Biochemist: The target is a DUF1311 domain-containing protein from Gammaproteobacteria: MKVWIFTLLGMLTLDTAQVWANGVSQGYTQCMNNSYGKISQSQKCIKTEQKAQTKRLKKHYKAYVKRSAGNASNIQQQHQLWENRVKQRCYLSTQSDFAALQRAQCVLLQTAERADYYQGQFVGIK

The starting design is a 92-residue minibinder: SLQMIIWVYRVVKNGPLSLQDEIEAAQFMIQLTQQLIQQLRPMTDRRERRRIARRAIRSVERLIRILTDPALRELRRQLRQLVRQLRRILRQ

Predicted structure:
């Protein structure tokens, strides 16, 4: 029997530190928990985290484009398509305080996920 | 995802919400619970899986009890079906 199985390790070790998967900070999670479901307090939590995640997304998007010079145009097109998908995915026709909060939370989670995606393009390379 | 399930219950509990907002909260809870079930089924840590499932069940059942409007009957039925799926995971 060949022992190749033992030489093909290493792909699984980097993802466990990011097990919160949704990419939002611990501070956001604590803020939402401490809001106790109060819409105004929850909205403050979302606004604060959205600013941070937008900054993180911009940082990693720019780095990804820069390192992919021969593919930069394709990455920029994919980013624009992603922006359009967020608008469609997070669309709510209802006009209420709860619906506005749901839309803002949807946009936040999409932003954090995309920032993780661009950040994850450095897995194994740095 | 468990934290968001708990949050939805708390939003509705704090009310009052309009019927339209209760409908959307119930629909959102369904989506969150379906996603949680998909995450729980492949988990290998049985103790953690059971702990998460119990907490989710508690929050979803509490939501069902406070969503009393007759217009929500079908949404409550769907939530009860998801609770049954979580209880099946809990027994594994």
């Amino acid at each position: 029997m060949k022992v190749w199985i033992f030489t093909l390790l290493g792909m699984l070790t980097l993802d466990t530190a990011q097990v919160w998967a949704n990419g939002v900070s611990q501070g956001y999670t604590q803020c939402m928990n401490n809001s106790y479901g109060k819409i105004s307090q929850s909205q403050k939590c979302i606004k604060t985290e959205q600013k941070a995640q937008t900054k993180r997304l911009k940082k990693h998007y720019k780095a990804y484009v820069k390192r992919s010079a021969g593919n930069a145009s394709n990455i920029q097109q994919q980013h624009q398509l992603w922006e359009n998908r967020v608008k469609q995915r997070c669309y709510l026709s209802t006009q209420s305080d709860f619906a506005a909060l749901q839309r803002a939370q949807c946009v936040l989670l999409q932003t954090a996920e995309r920032a993780d995606y661009y950040q994850g393009q450095f897995v194994g390379i740095k | 995802s468990l934290q968001m399930i708990i949050w939805v219950y708390r939003v509705v509990k704090n009310g009052p919400l309009s019927l339209q907002d209760e409908i959307e909260a119930a629909q959102f809870m369904i989506q969150l619970t379906q996603q949680l079930i998909q995450q729980l089924r492949p988990m290998t840590d049985r103790r953690e899986r059971r702990r998460i499932a119990r907490r989710a069940i508690r929050s979803v059942e509490r939501l069902i009890r406070i969503l009393t409007d007759p217009a929500l009957r079908e949404l409550r039925r769907q939530l009860r079906q998801l609770v049954r799926q979580l209880r099946r995971i809990l027994r594994q």

Where do they meet?

Structural biologist: All structures and outcomes here are computed, and none is measured. Binder helix 1 lies against target M32, N33, S42, F98, L101 and the loop carrying Y36 and G37. Helix 2 meets target T94 and S96, and also F98.

Biochemist: The start is our first incumbent, the design to beat. What does N14Y+Q20H+D21L do?

Structural biologist: Binder N14 hydrogen-bonds to the backbone of target Y36 and G37, Q20 grazes target T94, and D21 bonds to target S96 while resting against F98. The mutant is predicted to bind worse, with no reliable placement. Lost hydrogen bonds may be responsible, but no single mutation can be blamed.

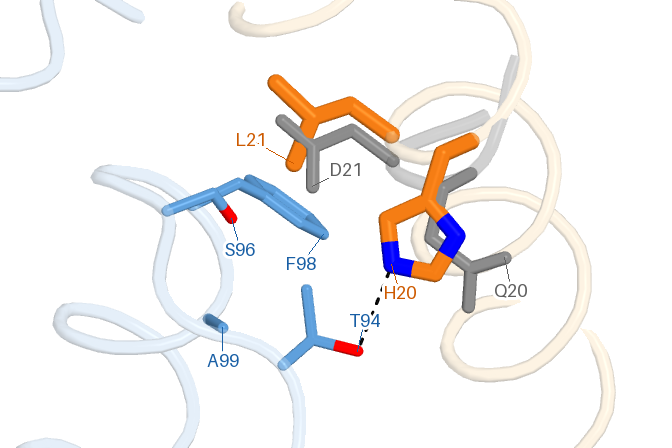
D21L and Q20H near target T94, S96 and F98, with old side chains gray, new ones orange and target residues blue. Only one of the repeated predictions is pictured each time, with dashes for its possible hydrogen bonds; only those that persist from model to model count as bonds in the text.

Biochemist: And D21Y alone, replacing that partner of target S96 and F98?

Structural biologist: It is less likely to bind, by the model, and its position is uncertain. A bulky ring probably cannot reproduce the short carboxylate's bond to the serine.

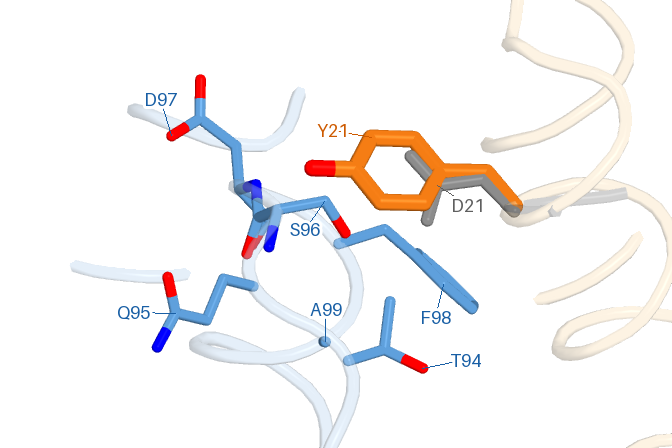
D21Y laid onto the earlier pose, beside target S96, D97 and F98.

Biochemist: What about V11T, in helix 1?

Structural biologist: V11 sits against target G37 and F98. The mutation is computed to be unfavorable, leaving no dependable pose. Threonine is about the size of valine, so the likely problem is a hydroxyl where a nonpolar surface is needed.

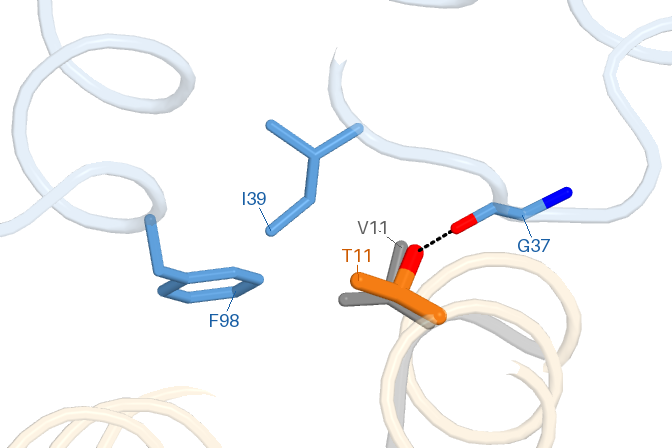
V11T with target G37, I39 and F98.

Biochemist: How does W7F fare?

Structural biologist: Binder W7 nestles among target M32, S42, F98 and L101, and hydrogen-bonds to S42. Predicted binding is worse, and no clear arrangement emerges. Phenylalanine is smaller and lacks the indole NH, so it may sacrifice both packing and the bond.

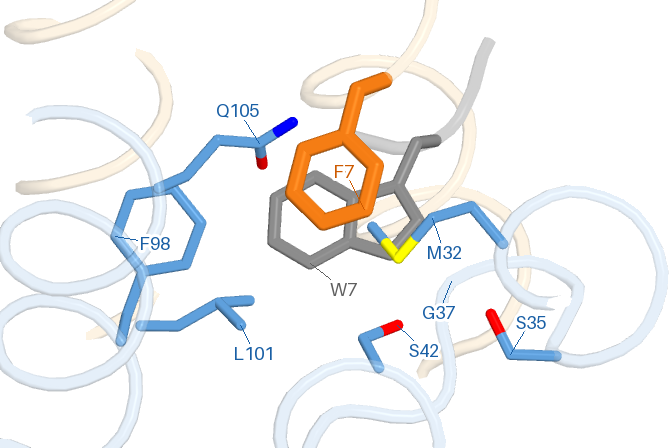
W7F among target M32, S42, F98 and L101.

Biochemist: And R49Q, in helix 3?

Structural biologist: R49 has no lasting contact with the target. The mutant is about as likely to bind, by the model. The pose moves, but glutamine also stays unengaged, and the start remains the incumbent.

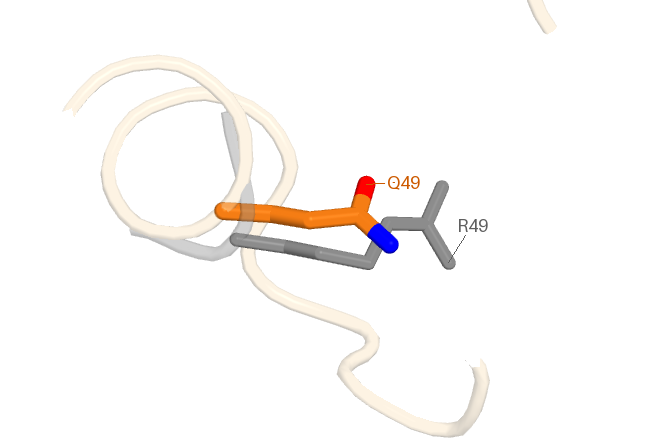
R49Q, with no target residue near enough to draw.

Biochemist: What happens with R10I?

Structural biologist: R10, in helix 1, lies against target Y36 and bonds to the backbone of target N33. This mutant is predicted to bind worse and cannot be placed with confidence. Isoleucine's side chain cannot donate a hydrogen bond and may be too short to cover the tyrosine.

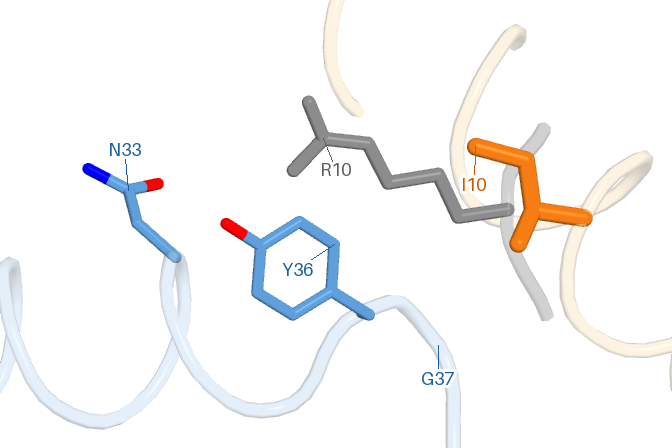
R10I beside target N33, Y36 and G37.

Biochemist: And F28N, in helix 2?

Structural biologist: F28 only brushes target Q102 and Q105. The mutant is far more likely to bind, by the model, and becomes the incumbent. The binder repositions, with N28 just grazing target Q102. A small amide might suit those polar neighbors better than a poorly seated ring, but such faint contacts do not explain so large a gain.

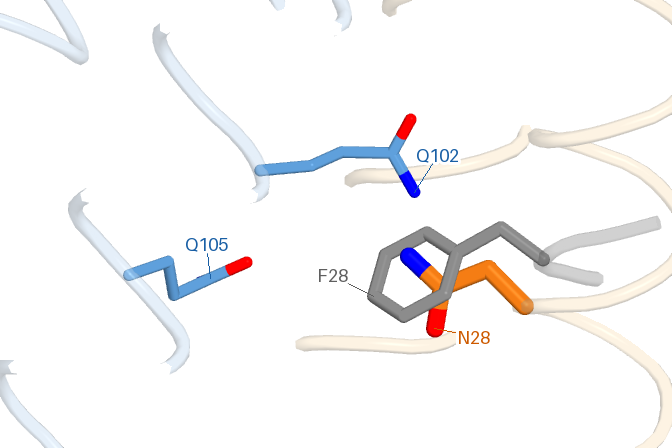
F28N near target Q102 and Q105.

Biochemist: What does E48Q do on that background?

Structural biologist: E48, in helix 3, has no regular target partner. Predicted binding is essentially unchanged. Glutamine finds no partner either, and the incumbent stays as it is.

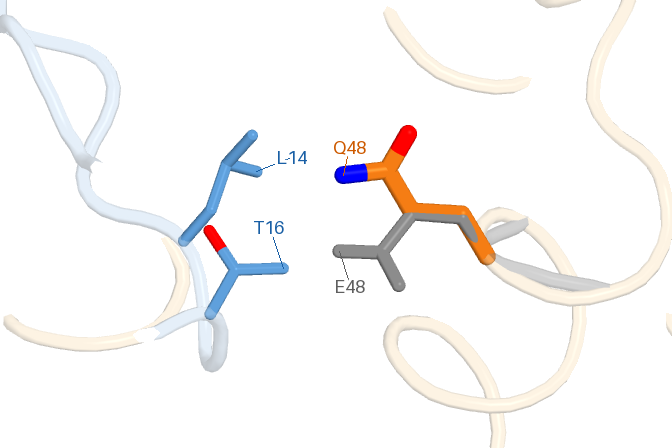
E48Q near target L14 and T16, with the old binder laid onto the new pose.

Biochemist: How about E24D?

Structural biologist: E24, in helix 2, hydrogen-bonds to target T94. Shortening it is computed to be strongly unfavorable. In an altered pose, D24 bonds to target T94 and S96 and touches T94 and F98. Binder W7 and V8 gain packing against target F98, and D21 reaches the backbone of target D97, while N14 loses its bond to target G37. That loss may matter, but with so much gained, the contacts give no clear explanation.

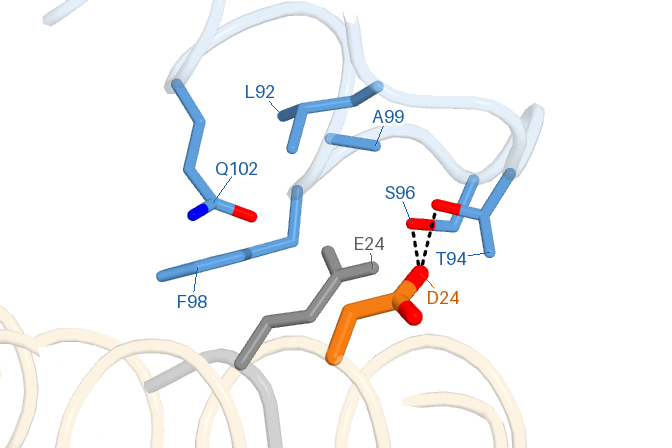
E24D with target T94, S96 and F98.

Biochemist: And E24D+N28F+E48Q together?

Structural biologist: In the incumbent, E24 bonds to target T94, N28 skims target Q102, and E48 is unengaged. The combination is predicted to bind better and takes over. The binder resettles, with D24 bonding to target T94 and S96 and the restored F28 lying against target F98 and Q102. Q48 stays free. Binder W7, V8 and D21 make the same gains as with E24D alone, but N14 keeps its bond.

Perhaps the shorter acid draws helix 2 into a position where the ring at 28 becomes useful. That would fit the opposite results for these residues in other backgrounds, though a contribution from E48Q cannot be excluded.

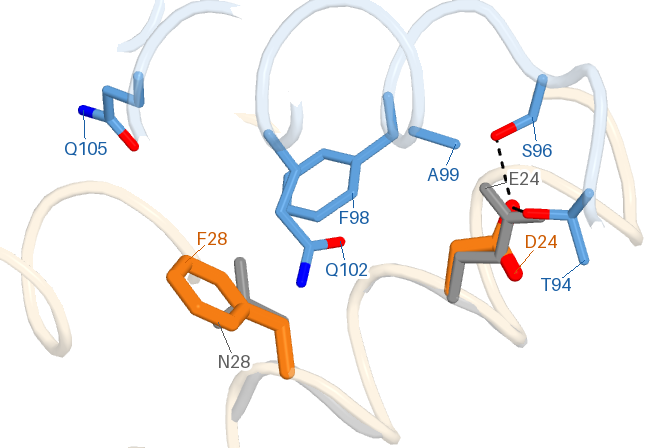
E24D and N28F near target T94, S96, F98 and Q102, with the old binder laid onto the new pose.

Biochemist: What about G15N, in the loop after helix 1?

Structural biologist: G15 makes no consistent target contact. The mutation is computed to be favorable and joins the incumbent. N15 bonds to the backbone of target G37 and I39 and leans on K38 and I39. As the pose adjusts, binder W7 gains target Q105, and N14 releases target G37. The amide probably helps by reaching backbone groups that glycine, with no side chain, leaves unused.

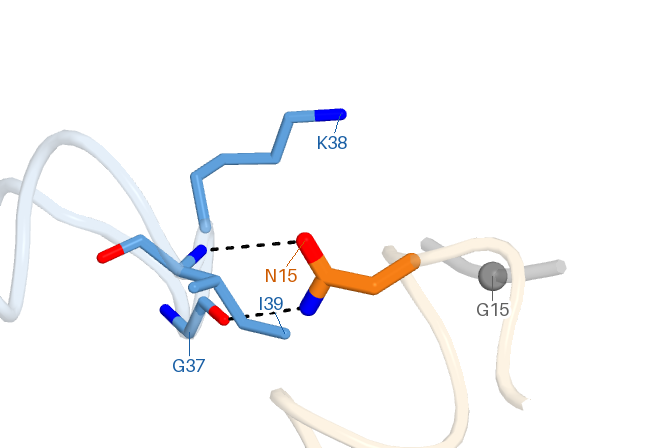
G15N beside target G37, K38 and I39.

Biochemist: And R10Y?

Structural biologist: By now binder R10 only rests on target Y36. The mutant is predicted to bind about equally well and is not adopted. Y10 keeps that contact, while the pose shifts and binder V11 loses its packing against target I39. Arginine and tyrosine both offer a flat face to the ring, which isoleucine lacks, although R10I belongs to a different background.

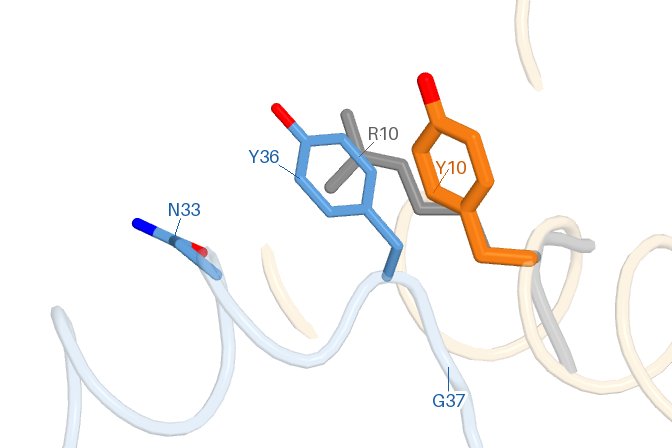
R10Y with target N33, Y36 and G37.

Biochemist: What does Q35E do?

Structural biologist: Q35 lies farther along helix 2, without a stable target contact. The change is computed to be neutral. Despite some movement of the binder, the added charge finds no partner, and the incumbent stands.

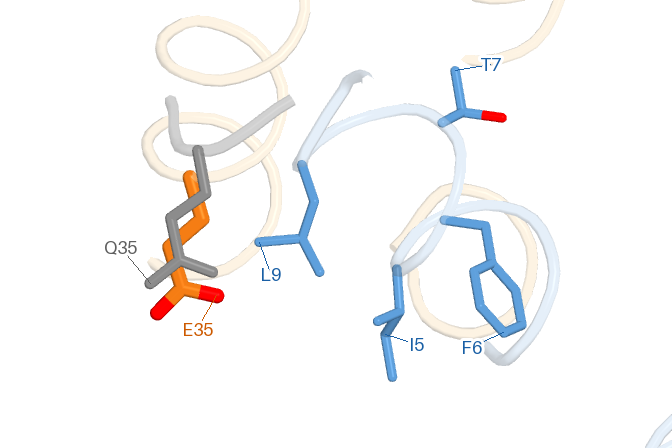
Q35E with target I5, F6, T7 and L9.

Biochemist: And R55Q?

Structural biologist: R55, in helix 3, holds on to nothing in the target. The modelled likelihood of binding stays level, so arginine is retained. Q55 is equally unengaged. A shift brings binder M4 and W7 against target W20, without evident benefit.

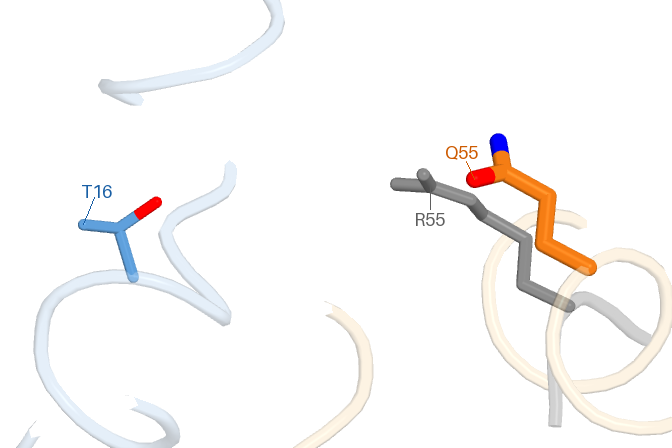
R55Q near target T16.

Biochemist: How does Q3R+R10Y+R51T compare?

Structural biologist: Binder Q3 lightly touches target T29 and N33, R10 lies on target Y36, and R51 in helix 3 has no steady partner. Predicted binding is much the same, and none is carried forward. In an adjusted pose, R3 meets target T29 and bonds to N33, Y10 retains target Y36, and T51 is free. Added contacts need not improve a prediction.

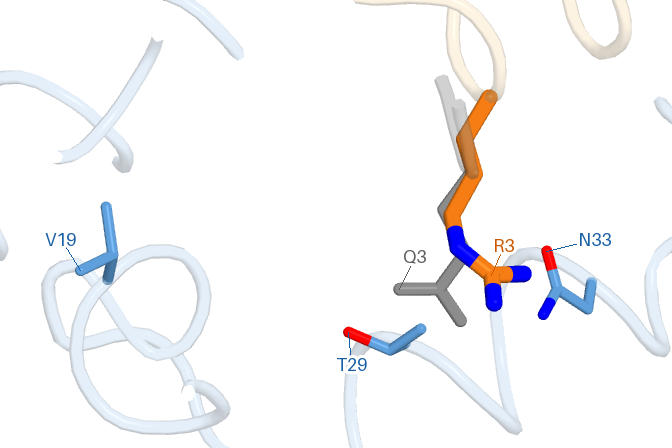
Q3R near target V19, T29 and N33.

Biochemist: What about N15Y?

Structural biologist: Binder N15 holds the backbone of target G37 and I39 and contacts K38. The mutant is far less likely to bind, by the model, and has no trustworthy pose. Tyrosine probably cannot match the amide's bonding geometry, and since glycine is tolerated here, the ring's bulk may also crowd the loop.

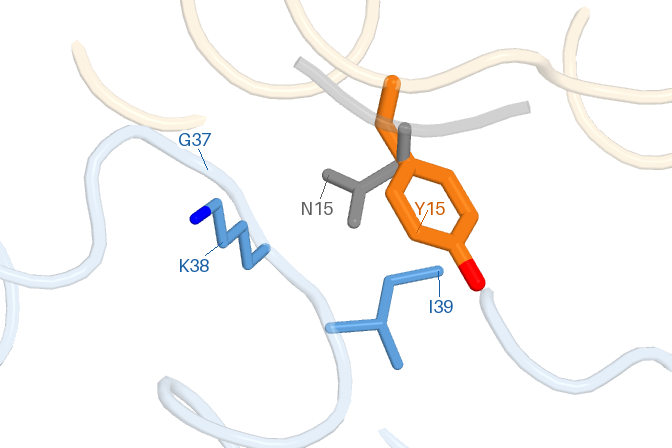
N15Y beside target G37, K38 and I39.

Biochemist: And D24H+Q34F+Q39K, all in helix 2?

Structural biologist: D24 bonds to target T94 and S96, whereas binder Q34 and Q39 lack persistent contacts. This mutant is predicted to bind much worse. H24 instead lies against target L92 and bonds through its own backbone to target Q102, while F34 and K39 stay unengaged.

In the changed pose, binder Q3, L17 and Q20 gain target T29, F98 and T94, respectively, but W7 and V8 lose target F98, and V11 loses target I39. Removing the aspartate plausibly unseats the hydrophobic center, though D24H is not isolated here.

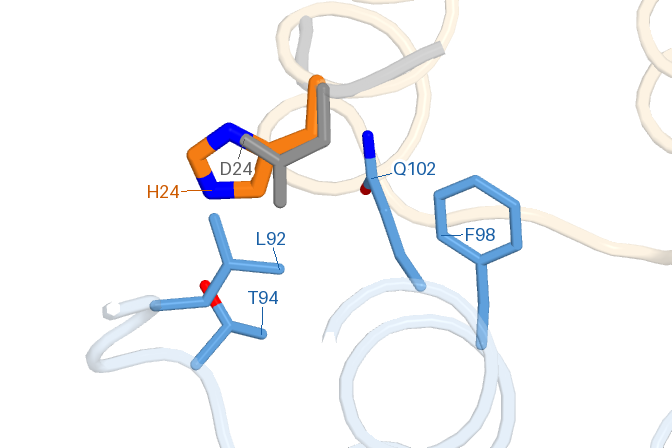
D24H near target L92, T94, F98 and Q102, with the old binder laid onto the new pose.

Biochemist: What happens with Q35W?

Structural biologist: Binder Q35, in helix 2, has no enduring partner on the target. The mutant is about as likely to bind as the incumbent, by the model, so glutamine stays. W35 makes no lasting contact either. This position probably lies outside the interface, which would explain why neither a charge nor a large ring changes the prediction much.

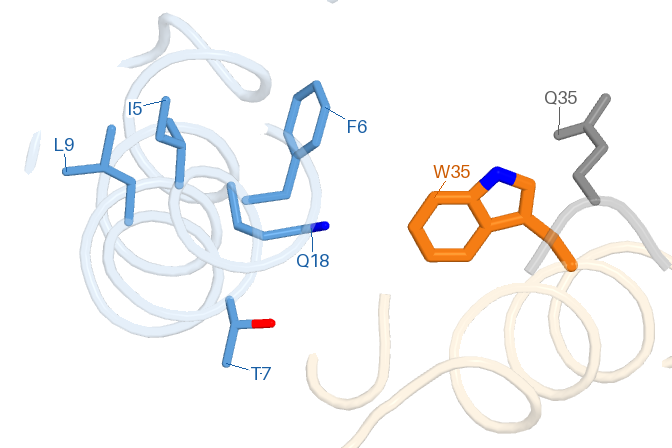
Q35W with target I5, F6, T7, L9 and Q18.

Biochemist: Which design comes out best overall?

Structural biologist: The one carrying G15N+E24D+E48Q relative to the start, with phenylalanine back at 28. It is predicted to bind far better than the start, and its interface is modelled with confidence: SLQMIIWVYRVVKNNPLSLQDEIDAAQFMIQLTQQLIQQLRPMTDRRQRRRIARRAIRSVERLIRILTDPALRELRRQLRQLVRQLRRILRQ

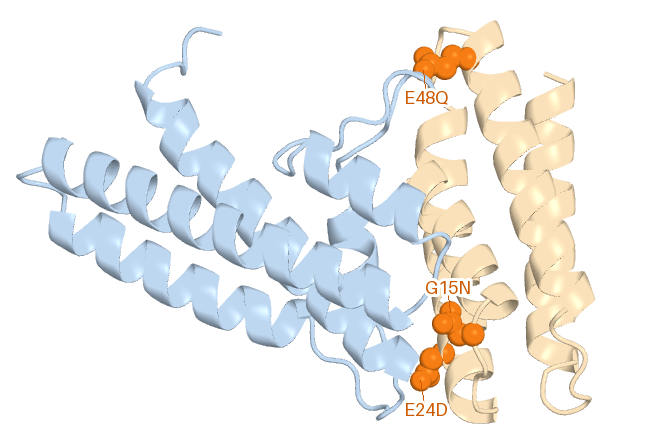
The whole final complex, with the target pale blue, the binder pale orange and side chains that differ from the start as orange spheres.

Biochemist: So what does this target want from a binder?

Structural biologist: The predictions favor a nonpolar cradle for target F98, made of binder W7, V8, V11, A25 and F28. Tryptophan at 7 adds a hydrogen bond to target S42. Short polar side chains flank this center. On one side, binder N14 and N15 engage the target backbone from Y36 to I39. On the other, D21 and D24 engage the target stretch from T94 to F98, even though D21 sits near the like charge of target D97. Position 10 accepts arginine or tyrosine against target Y36.

Binder positions 24 and 28 are best judged together, since aspartate is favored in the design with phenylalanine and disfavored in the one with asparagine. Single mutations at 35, 48, 49 and 55 make little predicted difference. The predictions argue against a smaller ring at 7, isoleucine at 10, a hydroxyl at 11, and bulky replacements for the short hydrogen-bonding side chains at 15, 21 and probably 24.